# Mutating a helical minibinder against a Hydrogenophaga DUF1801 protein

The starting design is a 65-residue minibinder that lays its first helix across strands and adjoining loops of its target, a DUF1801 domain-containing protein from an unclassified Hydrogenophaga. All structures and outcomes described here are computed predictions, and none is a laboratory measurement.

Target sequence: MKMVLTSATDPDGYIACLSGWPQRCAQALRSVVRQAAPELEERLKWGHIVCFAEGPVLLIRAEPTRVLFGFWEGQRLRHIEPRLRPGGKYQMATLELKEGTPLRQETAVRLVTEAAKLARVADGA

Starting binder: NSKQYEGLTPEEREYYKGDVPMLYFFYRTNYGESSESLKYLDKMTFDELKKLSKKIFENPERLKQ

The predicted pose of the binder on its target:
């Protein structure tokens, strides 16, 4: 079965279309983002939940058996979370979560806090 | 990094900072993790990347057939 991008128009709609562990995981990640970086604007773009400063900072994508937590500057975050996987020559890197994948809340908060900090430096340049 | 984007319009620079990394993420996560999928994108021009991104994100149901 091929992945089909959501037709939802906002993050709440995206979550409402999910169920089970992926829904709970995606909602928990949204809560971490709001706690760690309330200044980021949450939107639905490219069929994903994406949080923005001036440009995109992170994404949340939920599939039936996994959730992806991606960061546009993610290679610079690998000292916090070495499991972040790069996606080519760009700084973007992604953490794949499945039910049972250990991820401490404090680690997730640190990832988002540092990602937001990196976005401010890039925007101020 | 800024030298990589030298000569691009502001629109092109924003595209390479946002949309192109998203496209690489999407290819990797949907077509497998092999470097061959990403090398395919590496050979594309800006115009080709822009067309591919629009095809994917404006017509999502046609992906992977």
């Amino acid at each position: 079965m091929k992945m089909v991008l959501t037709s939802a128009t906002d993050p709440d709609g995206y979550i409402a279309c999910l169920s089970g562990w992926p829904q709970r995981c995606a909602q928990a990640l949204r809560s971490v983002v709001r706690q760690a970086a309330p200044e980021l604007e949450e939107r639905l773009k490219w069929g994903h939940i994406v949080c923005f400063a001036e440009g995109p900072v992170l994404l949340i994508r939920a599939e039936p058996t996994r959730v992806l937590f991606g960061f546009w500057e993610g290679q610079r975050l690998r000292h916090i979370e070495p499991r972040l996987r790069p996606g080519g020559k760009y700084q973007m890197a992604t953490l794949e979560l499945k039910e049972g994948t250990p991820l401490r809340q404090e680690t997730a908060v640190r990832l988002v806090t540092e990602a937001a900090k990196l976005a401010r430096v890039a925007d101020g340049a | 990094n800024s030298k990589q984007y030298e000569g691009l319009t502001p629109e092109e620079r924003e595209y390479y900072k946002g949309d192109v990394p998203m496209l690489y993420f999407f290819y990797r996560t949907n077509y497998g993790e092999s470097s061959e999928s990403l090398k395919y994108l590496d050979k594309m021009t800006f115009d080709e990347l822009k067309k591919l991104s629009k095809k994917i994100f404006e017509n999502p149901e046609r992906l992977k057939q």

On the binder's first helix, Met22 and Phe25 share the target's His48 and Leu59, while Val20, Pro21 and Tyr24 gather around the target's Tyr90. Binder Thr29 and Asn30 hydrogen-bond to target Arg61, and binder Asp19 and Phe57 meet target Trp46. Each design below mutates the binder and is compared with the baseline, the best design up to that point.

## p.Arg28Lys + p.Asn30Asp

These mutations are predicted to leave the binder about as sticky toward the target as before. In the first helix, Arg28 lies near the like-charged target Arg85, whereas Lys28 hydrogen-bonds to the backbone of target Pro86. Asp30 turns the hydrogen bond with target Arg61 into a salt bridge. The apparently better charge matching brings no net gain, and the baseline stands.

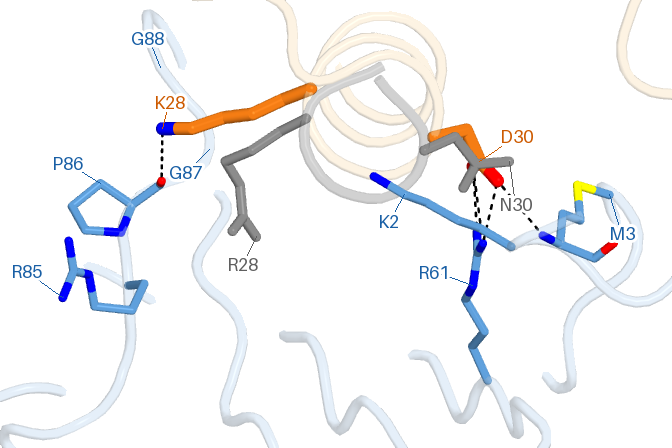
Binder p.Arg28Lys + p.Asn30Asp near target Met3, Arg61, Arg85 and Pro86, with old side chains gray, new ones orange and target residues blue. Dashes in these pictures mark polar contacts in a single prediction; a bond that most other predictions lack is treated as absent in the text.

## p.Lys17Tyr + p.Phe25Tyr + p.Leu38Thr

This variant shows essentially unchanged binding in the prediction and is not retained. Tyr25 adds hydrogen bonds to target His48 and Arg61 but gives up packing against Arg61 and Thr94. Tyr17 makes a backbone hydrogen bond to target Trp72, which Lys17 only grazed, while Thr38 in the second helix loses target Gly87. Gains and losses may cancel.

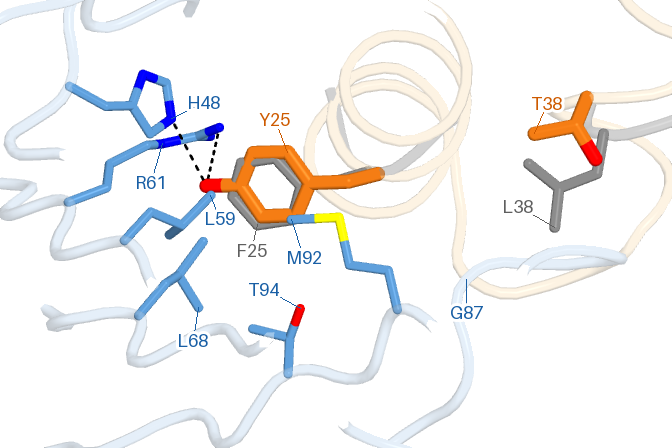
Binder p.Phe25Tyr + p.Leu38Thr with target His48, Leu59, Arg61, Gly87 and Thr94.

## p.Phe26Trp + p.Phe57Met

Given these mutations, the binder is expected to bind worse. Phe26 rests on target Met3 and Leu5; the larger Trp26 trades Leu5 for Met1 and hydrogen-bonds to the backbone of target Trp46. Met57, in the third helix, touches target Lys45 and Trp46. The pose shifts, and binder Asp19 loses its hydrogen bond while Pro21 and Phe25 lose some packing, suggesting that the new contacts come at the expense of the central fit.

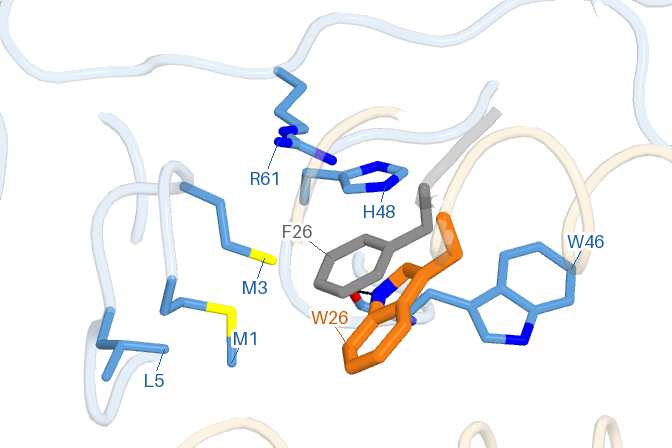
Binder p.Phe26Trp with target Met1, Met3, Leu5 and Trp46.

## p.Lys51Glu + p.Arg62Leu

The sequence containing this pair binds with about the same predicted tightness. Neither position 51 in the third helix nor position 62 in the final loop holds a lasting target contact before or after, which probably explains the indifference to charge. The baseline is kept.

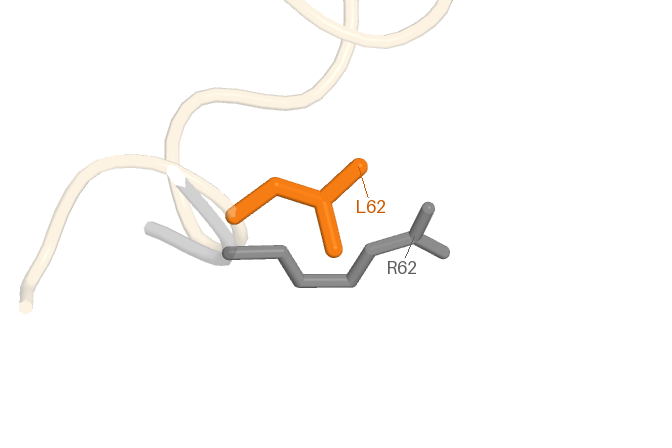
Binder p.Arg62Leu, with no target residue close enough to be drawn.

## p.Phe26Gln + p.Ile56Thr + p.Phe57Met

Relative to the baseline, these mutations are predicted to make the binder less potent. Gln26 hydrogen-bonds to the backbone of target Trp46 but abandons the nonpolar Met3 and Leu5. Thr56 loses a marginal contact with target Leu5, and Met57 still lies against Trp46. Lost hydrophobic packing is a plausible cause, although both designs altering Phe26 also carry Met57, so the effects cannot be separated.

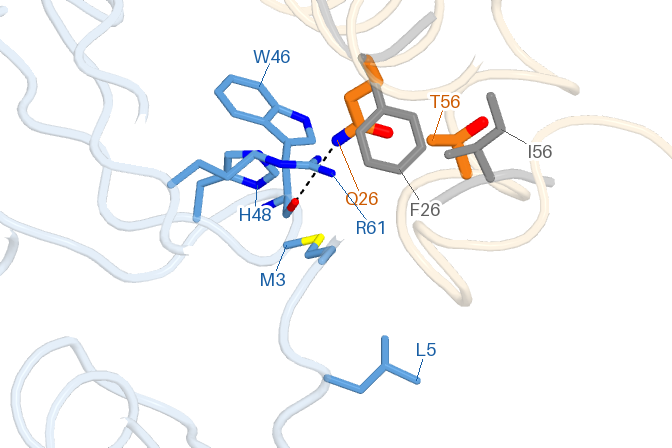
Binder p.Phe26Gln + p.Ile56Thr with target Met3, Leu5 and Trp46.

## p.Tyr24Leu + p.Arg28Tyr + p.Ile56Val

This combination renders the binder far less sticky in the prediction. No reliable pose emerges, so the new contacts are unknown. The mutations remove the ring that meets target Tyr90, put a bulky ring at the position facing target Gly87, and trim a peripheral side chain; either of the first two could disturb the seating of the helix.

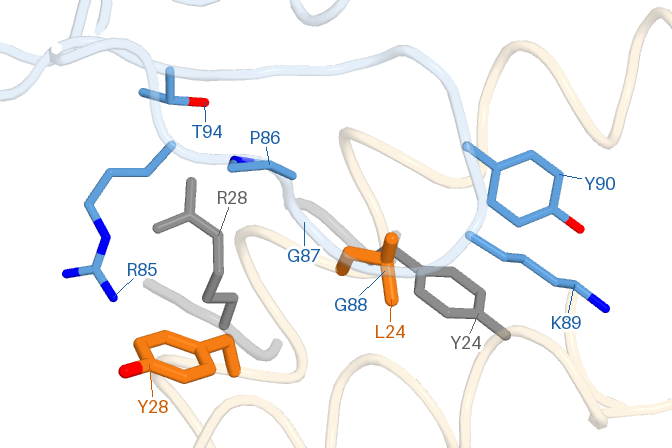
Binder p.Tyr24Leu + p.Arg28Tyr laid onto the baseline pose, near target Arg85, Gly87 and Tyr90.

## p.Val20Thr + p.Thr29Trp

The variant shows greatly reduced predicted binding, and its placement is uncertain. In the baseline, Thr29 hydrogen-bonds to target Arg61, makes a backbone hydrogen bond with Arg66 and contacts Leu68. Tryptophan may be too large for that space, though Thr20 also makes a nonpolar contact with target Tyr90 more polar.

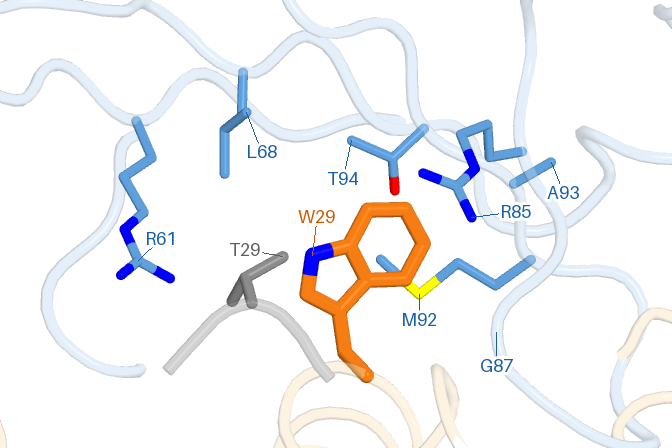
Binder p.Thr29Trp laid onto the baseline pose, near target Arg61, Leu68 and Thr94.

## p.Tyr16Trp + p.Ile56Val

With these mutations, the binder will likely bind much as before, so neither is kept. Trp16 in the first helix settles against target Tyr90, which Tyr16 only brushed, and Val56 stays at the fringe of target Leu5. Tolerance of Val56 here points to positions 24 and 28 as the likelier source of the earlier loss.

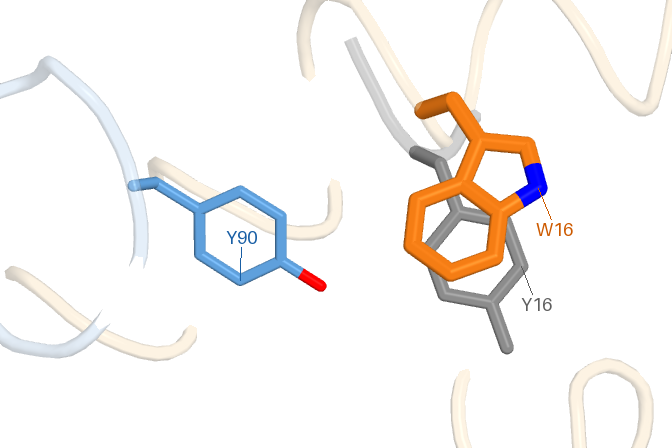
Binder p.Tyr16Trp beside target Tyr90.

## p.Val20Leu + p.Phe57Tyr

The sequence containing these mutations is modelled as binding more loosely. Leu20 still meets target Tyr90, and Tyr57 still meets target Trp46. Binder Pro21 loses target Met92, but binder Glu14 gains a salt bridge with target Lys45 and Tyr24 reaches target Lys89. These contacts do not clearly explain the decline.

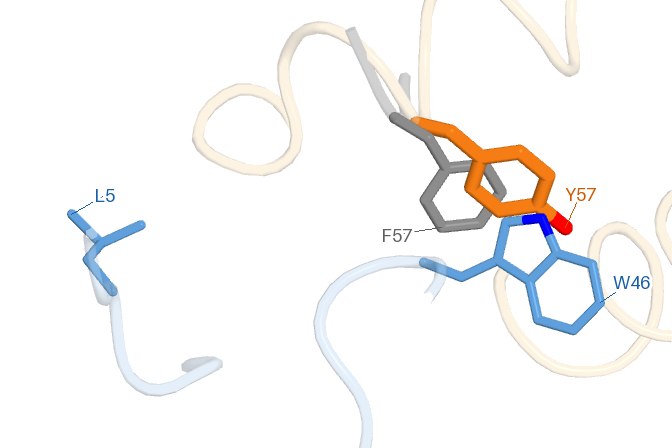
Binder p.Phe57Tyr with target Leu5 and Trp46.

## p.Tyr24Ile + p.Thr29Arg

This pair is predicted to make the binder far less potent, with no dependable pose. Ile24 removes the ring beside target Tyr90, and Arg29 puts a long, positive side chain where threonine bonded to target Arg61. Crowding and charge repulsion are plausible, but neither mutation is tested alone.

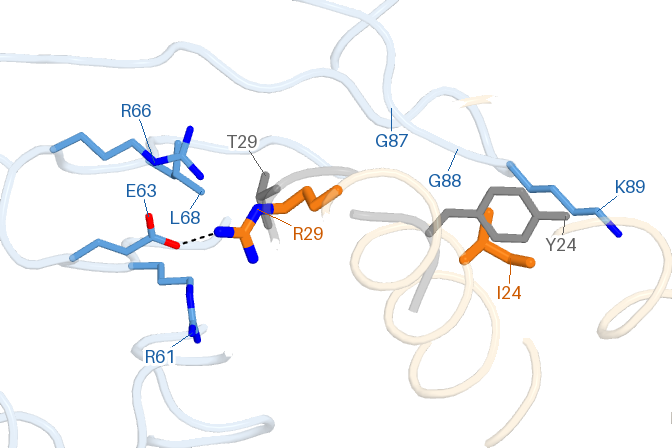
Binder p.Tyr24Ile + p.Thr29Arg with target Arg61, Arg66, Leu68 and Lys89.

## p.Tyr16Leu + p.Tyr24His

These mutations leave the binder's predicted stickiness about the same, and the baseline remains. Leu16 has no stable target contact, while His24 preserves the packing on target Tyr90. Binder Asp42 gains a salt bridge with target Lys89, and Phe25 loses target His48. Histidine is flat and aromatic like tyrosine, which may be what position 24 needs.

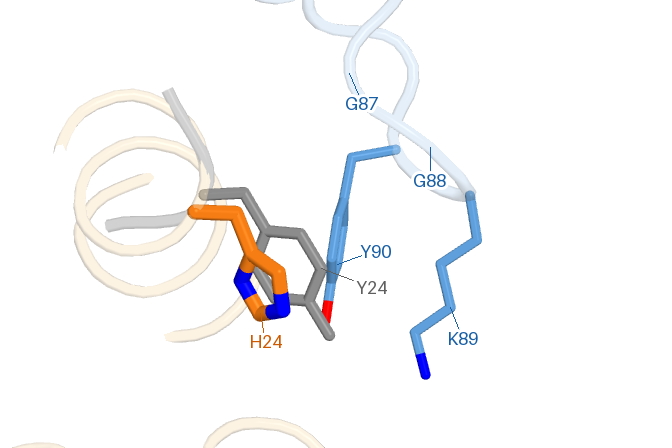
Binder p.Tyr24His with target Lys89 and Tyr90.

## p.Glu33Asn + p.Leu38Met + p.Pro60Glu

This variant shows a large drop in computed binding and cannot be placed with confidence. Asn33 removes the loop charge that pairs with target Arg85, Met38 alters the contact with target Gly87, and Glu60 replaces a loop proline that has no regular target partner. The lost salt bridge is a reasonable suspect, but a change in the binder's own conformation is also possible.

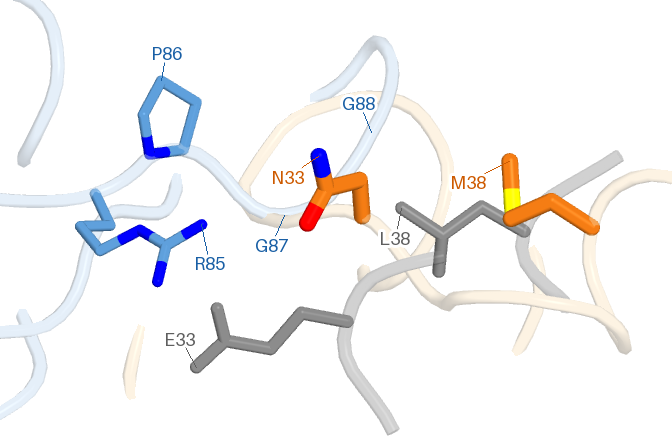
Binder p.Glu33Asn + p.Leu38Met laid onto the baseline pose, near target Arg85 and Gly87.

## p.Met22Val + p.Tyr24Leu

Given this pair, the binder is expected to bind far worse, and no trustworthy pose results. Met22 reaches among target Trp46, His48, Leu59 and Trp72, a space that the short, branched valine probably cannot fill. Leu24 again removes the ring beside target Tyr90, so the loss cannot be assigned to Val22 alone.

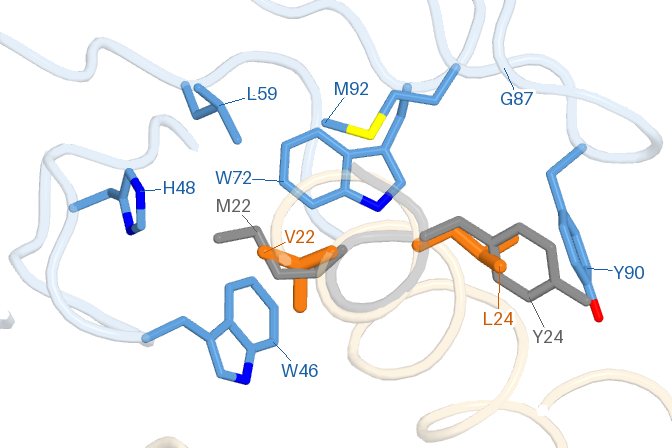
Binder p.Met22Val + p.Tyr24Leu with target Trp46, His48, Leu59, Trp72 and Tyr90.

## p.Gly18Ala + p.Arg28Ser + p.Ile56Asn

The sequence containing these mutations is predicted to bind more tightly and becomes the baseline. Ala18 keeps the backbone hydrogen bond to target Trp72 and adds packing on Pro56; alanine also generally favors a helix more than glycine does. Ser28 still touches target Gly87 without placing a positive charge near Arg85, and Asn56 makes no persistent contact.

The three mutations share the credit. The Asp42 salt bridge to target Lys89 returns, but it also occurs in designs with no predicted gain and is unlikely to suffice.

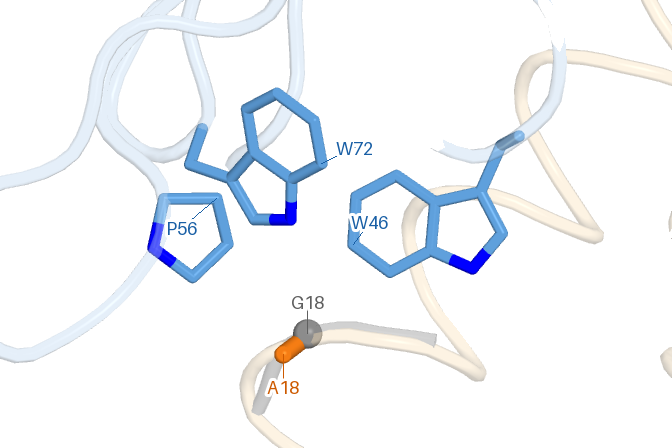
Binder p.Gly18Ala with target Trp46, Pro56 and Trp72.

## p.Glu6Lys + p.Asn30Trp

Relative to the new baseline, this pair is predicted to make the binder more potent, and both mutations are carried forward. Asn30 offers only a hydrogen bond to target Arg61, whereas Trp30 spreads across Met3, Val4, Leu5 and Arg61. Binder Phe26 also gains packing on target Leu5 and His48. Covering this nonpolar stretch is the likelier explanation, since loop position 6 has no sustained target contact, though a charge effect from Lys6 is not excluded.

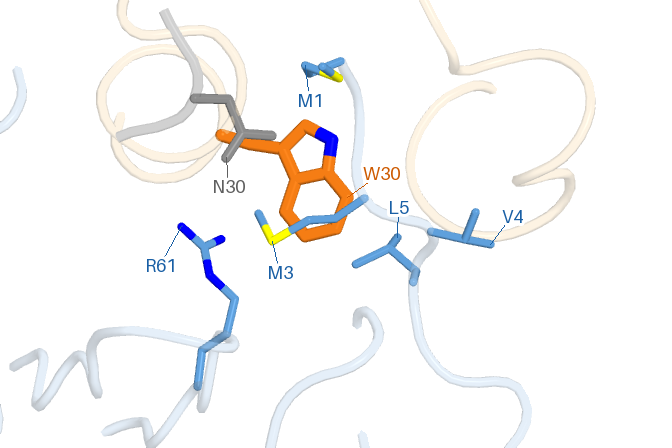
Binder p.Asn30Trp with target Met3, Val4, Leu5 and Arg61.

## p.Phe26Lys + p.Tyr31Asn

These mutations render the binder far less sticky in the prediction and are discarded. Lys26 loses target Leu5 and His48, while position 31 has no regular target contact in either form. Binder Ser28 gains a hydrogen bond to the backbone of target Gly87, but Phe25 loses target His48, Thr29 its bond to Arg61, and Trp30 its contact with Met3. Phe26 may therefore support its neighbors, although Tyr31 could matter within the binder.

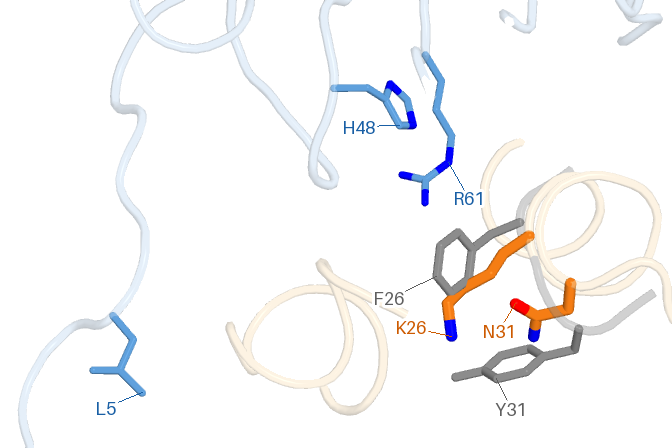
Binder p.Phe26Lys + p.Tyr31Asn with target Leu5, His48 and Arg61.

## The resulting design and what the target favors

The best design carries p.Glu6Lys + p.Gly18Ala + p.Arg28Ser + p.Asn30Trp + p.Ile56Asn. It is predicted to bind far better than the starting design, through a confidently modelled interface.

Final binder: NSKQYKGLTPEEREYYKADVPMLYFFYSTWYGESSESLKYLDKMTFDELKKLSKKNFENPERLKQ

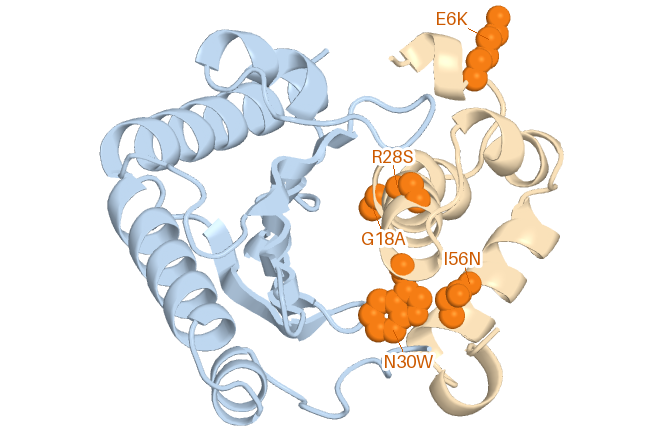
The whole final complex, with the target pale blue, the binder pale orange and side chains differing from the start as orange spheres.

The predictions favor a binder whose first helix carries the interface, with a long nonpolar Met22 and an aromatic residue at 25 over target His48 and Leu59. Target Tyr90 is well served by binder Val20, Pro21 and a ring at 24, either tyrosine or histidine. Phenylalanines at 26 and 57 and tryptophan at 30 cover the target's N-terminal stretch and Trp46. Small side chains appear to suit binder positions 18, 28 and 29, with Thr29 bonding to target Arg61, and the acidic Asp19 and Glu33 seem worth preserving.

The predictions disfavor designs with an aliphatic residue at 24, a large one at 29, valine at 22, or a replacement for Val20, Phe26 or Phe57, although every such mutation is tested in combination. Added hydrogen bonds and salt bridges do not reliably help; the predicted gains accompany new nonpolar packing at the edges of an undisturbed core.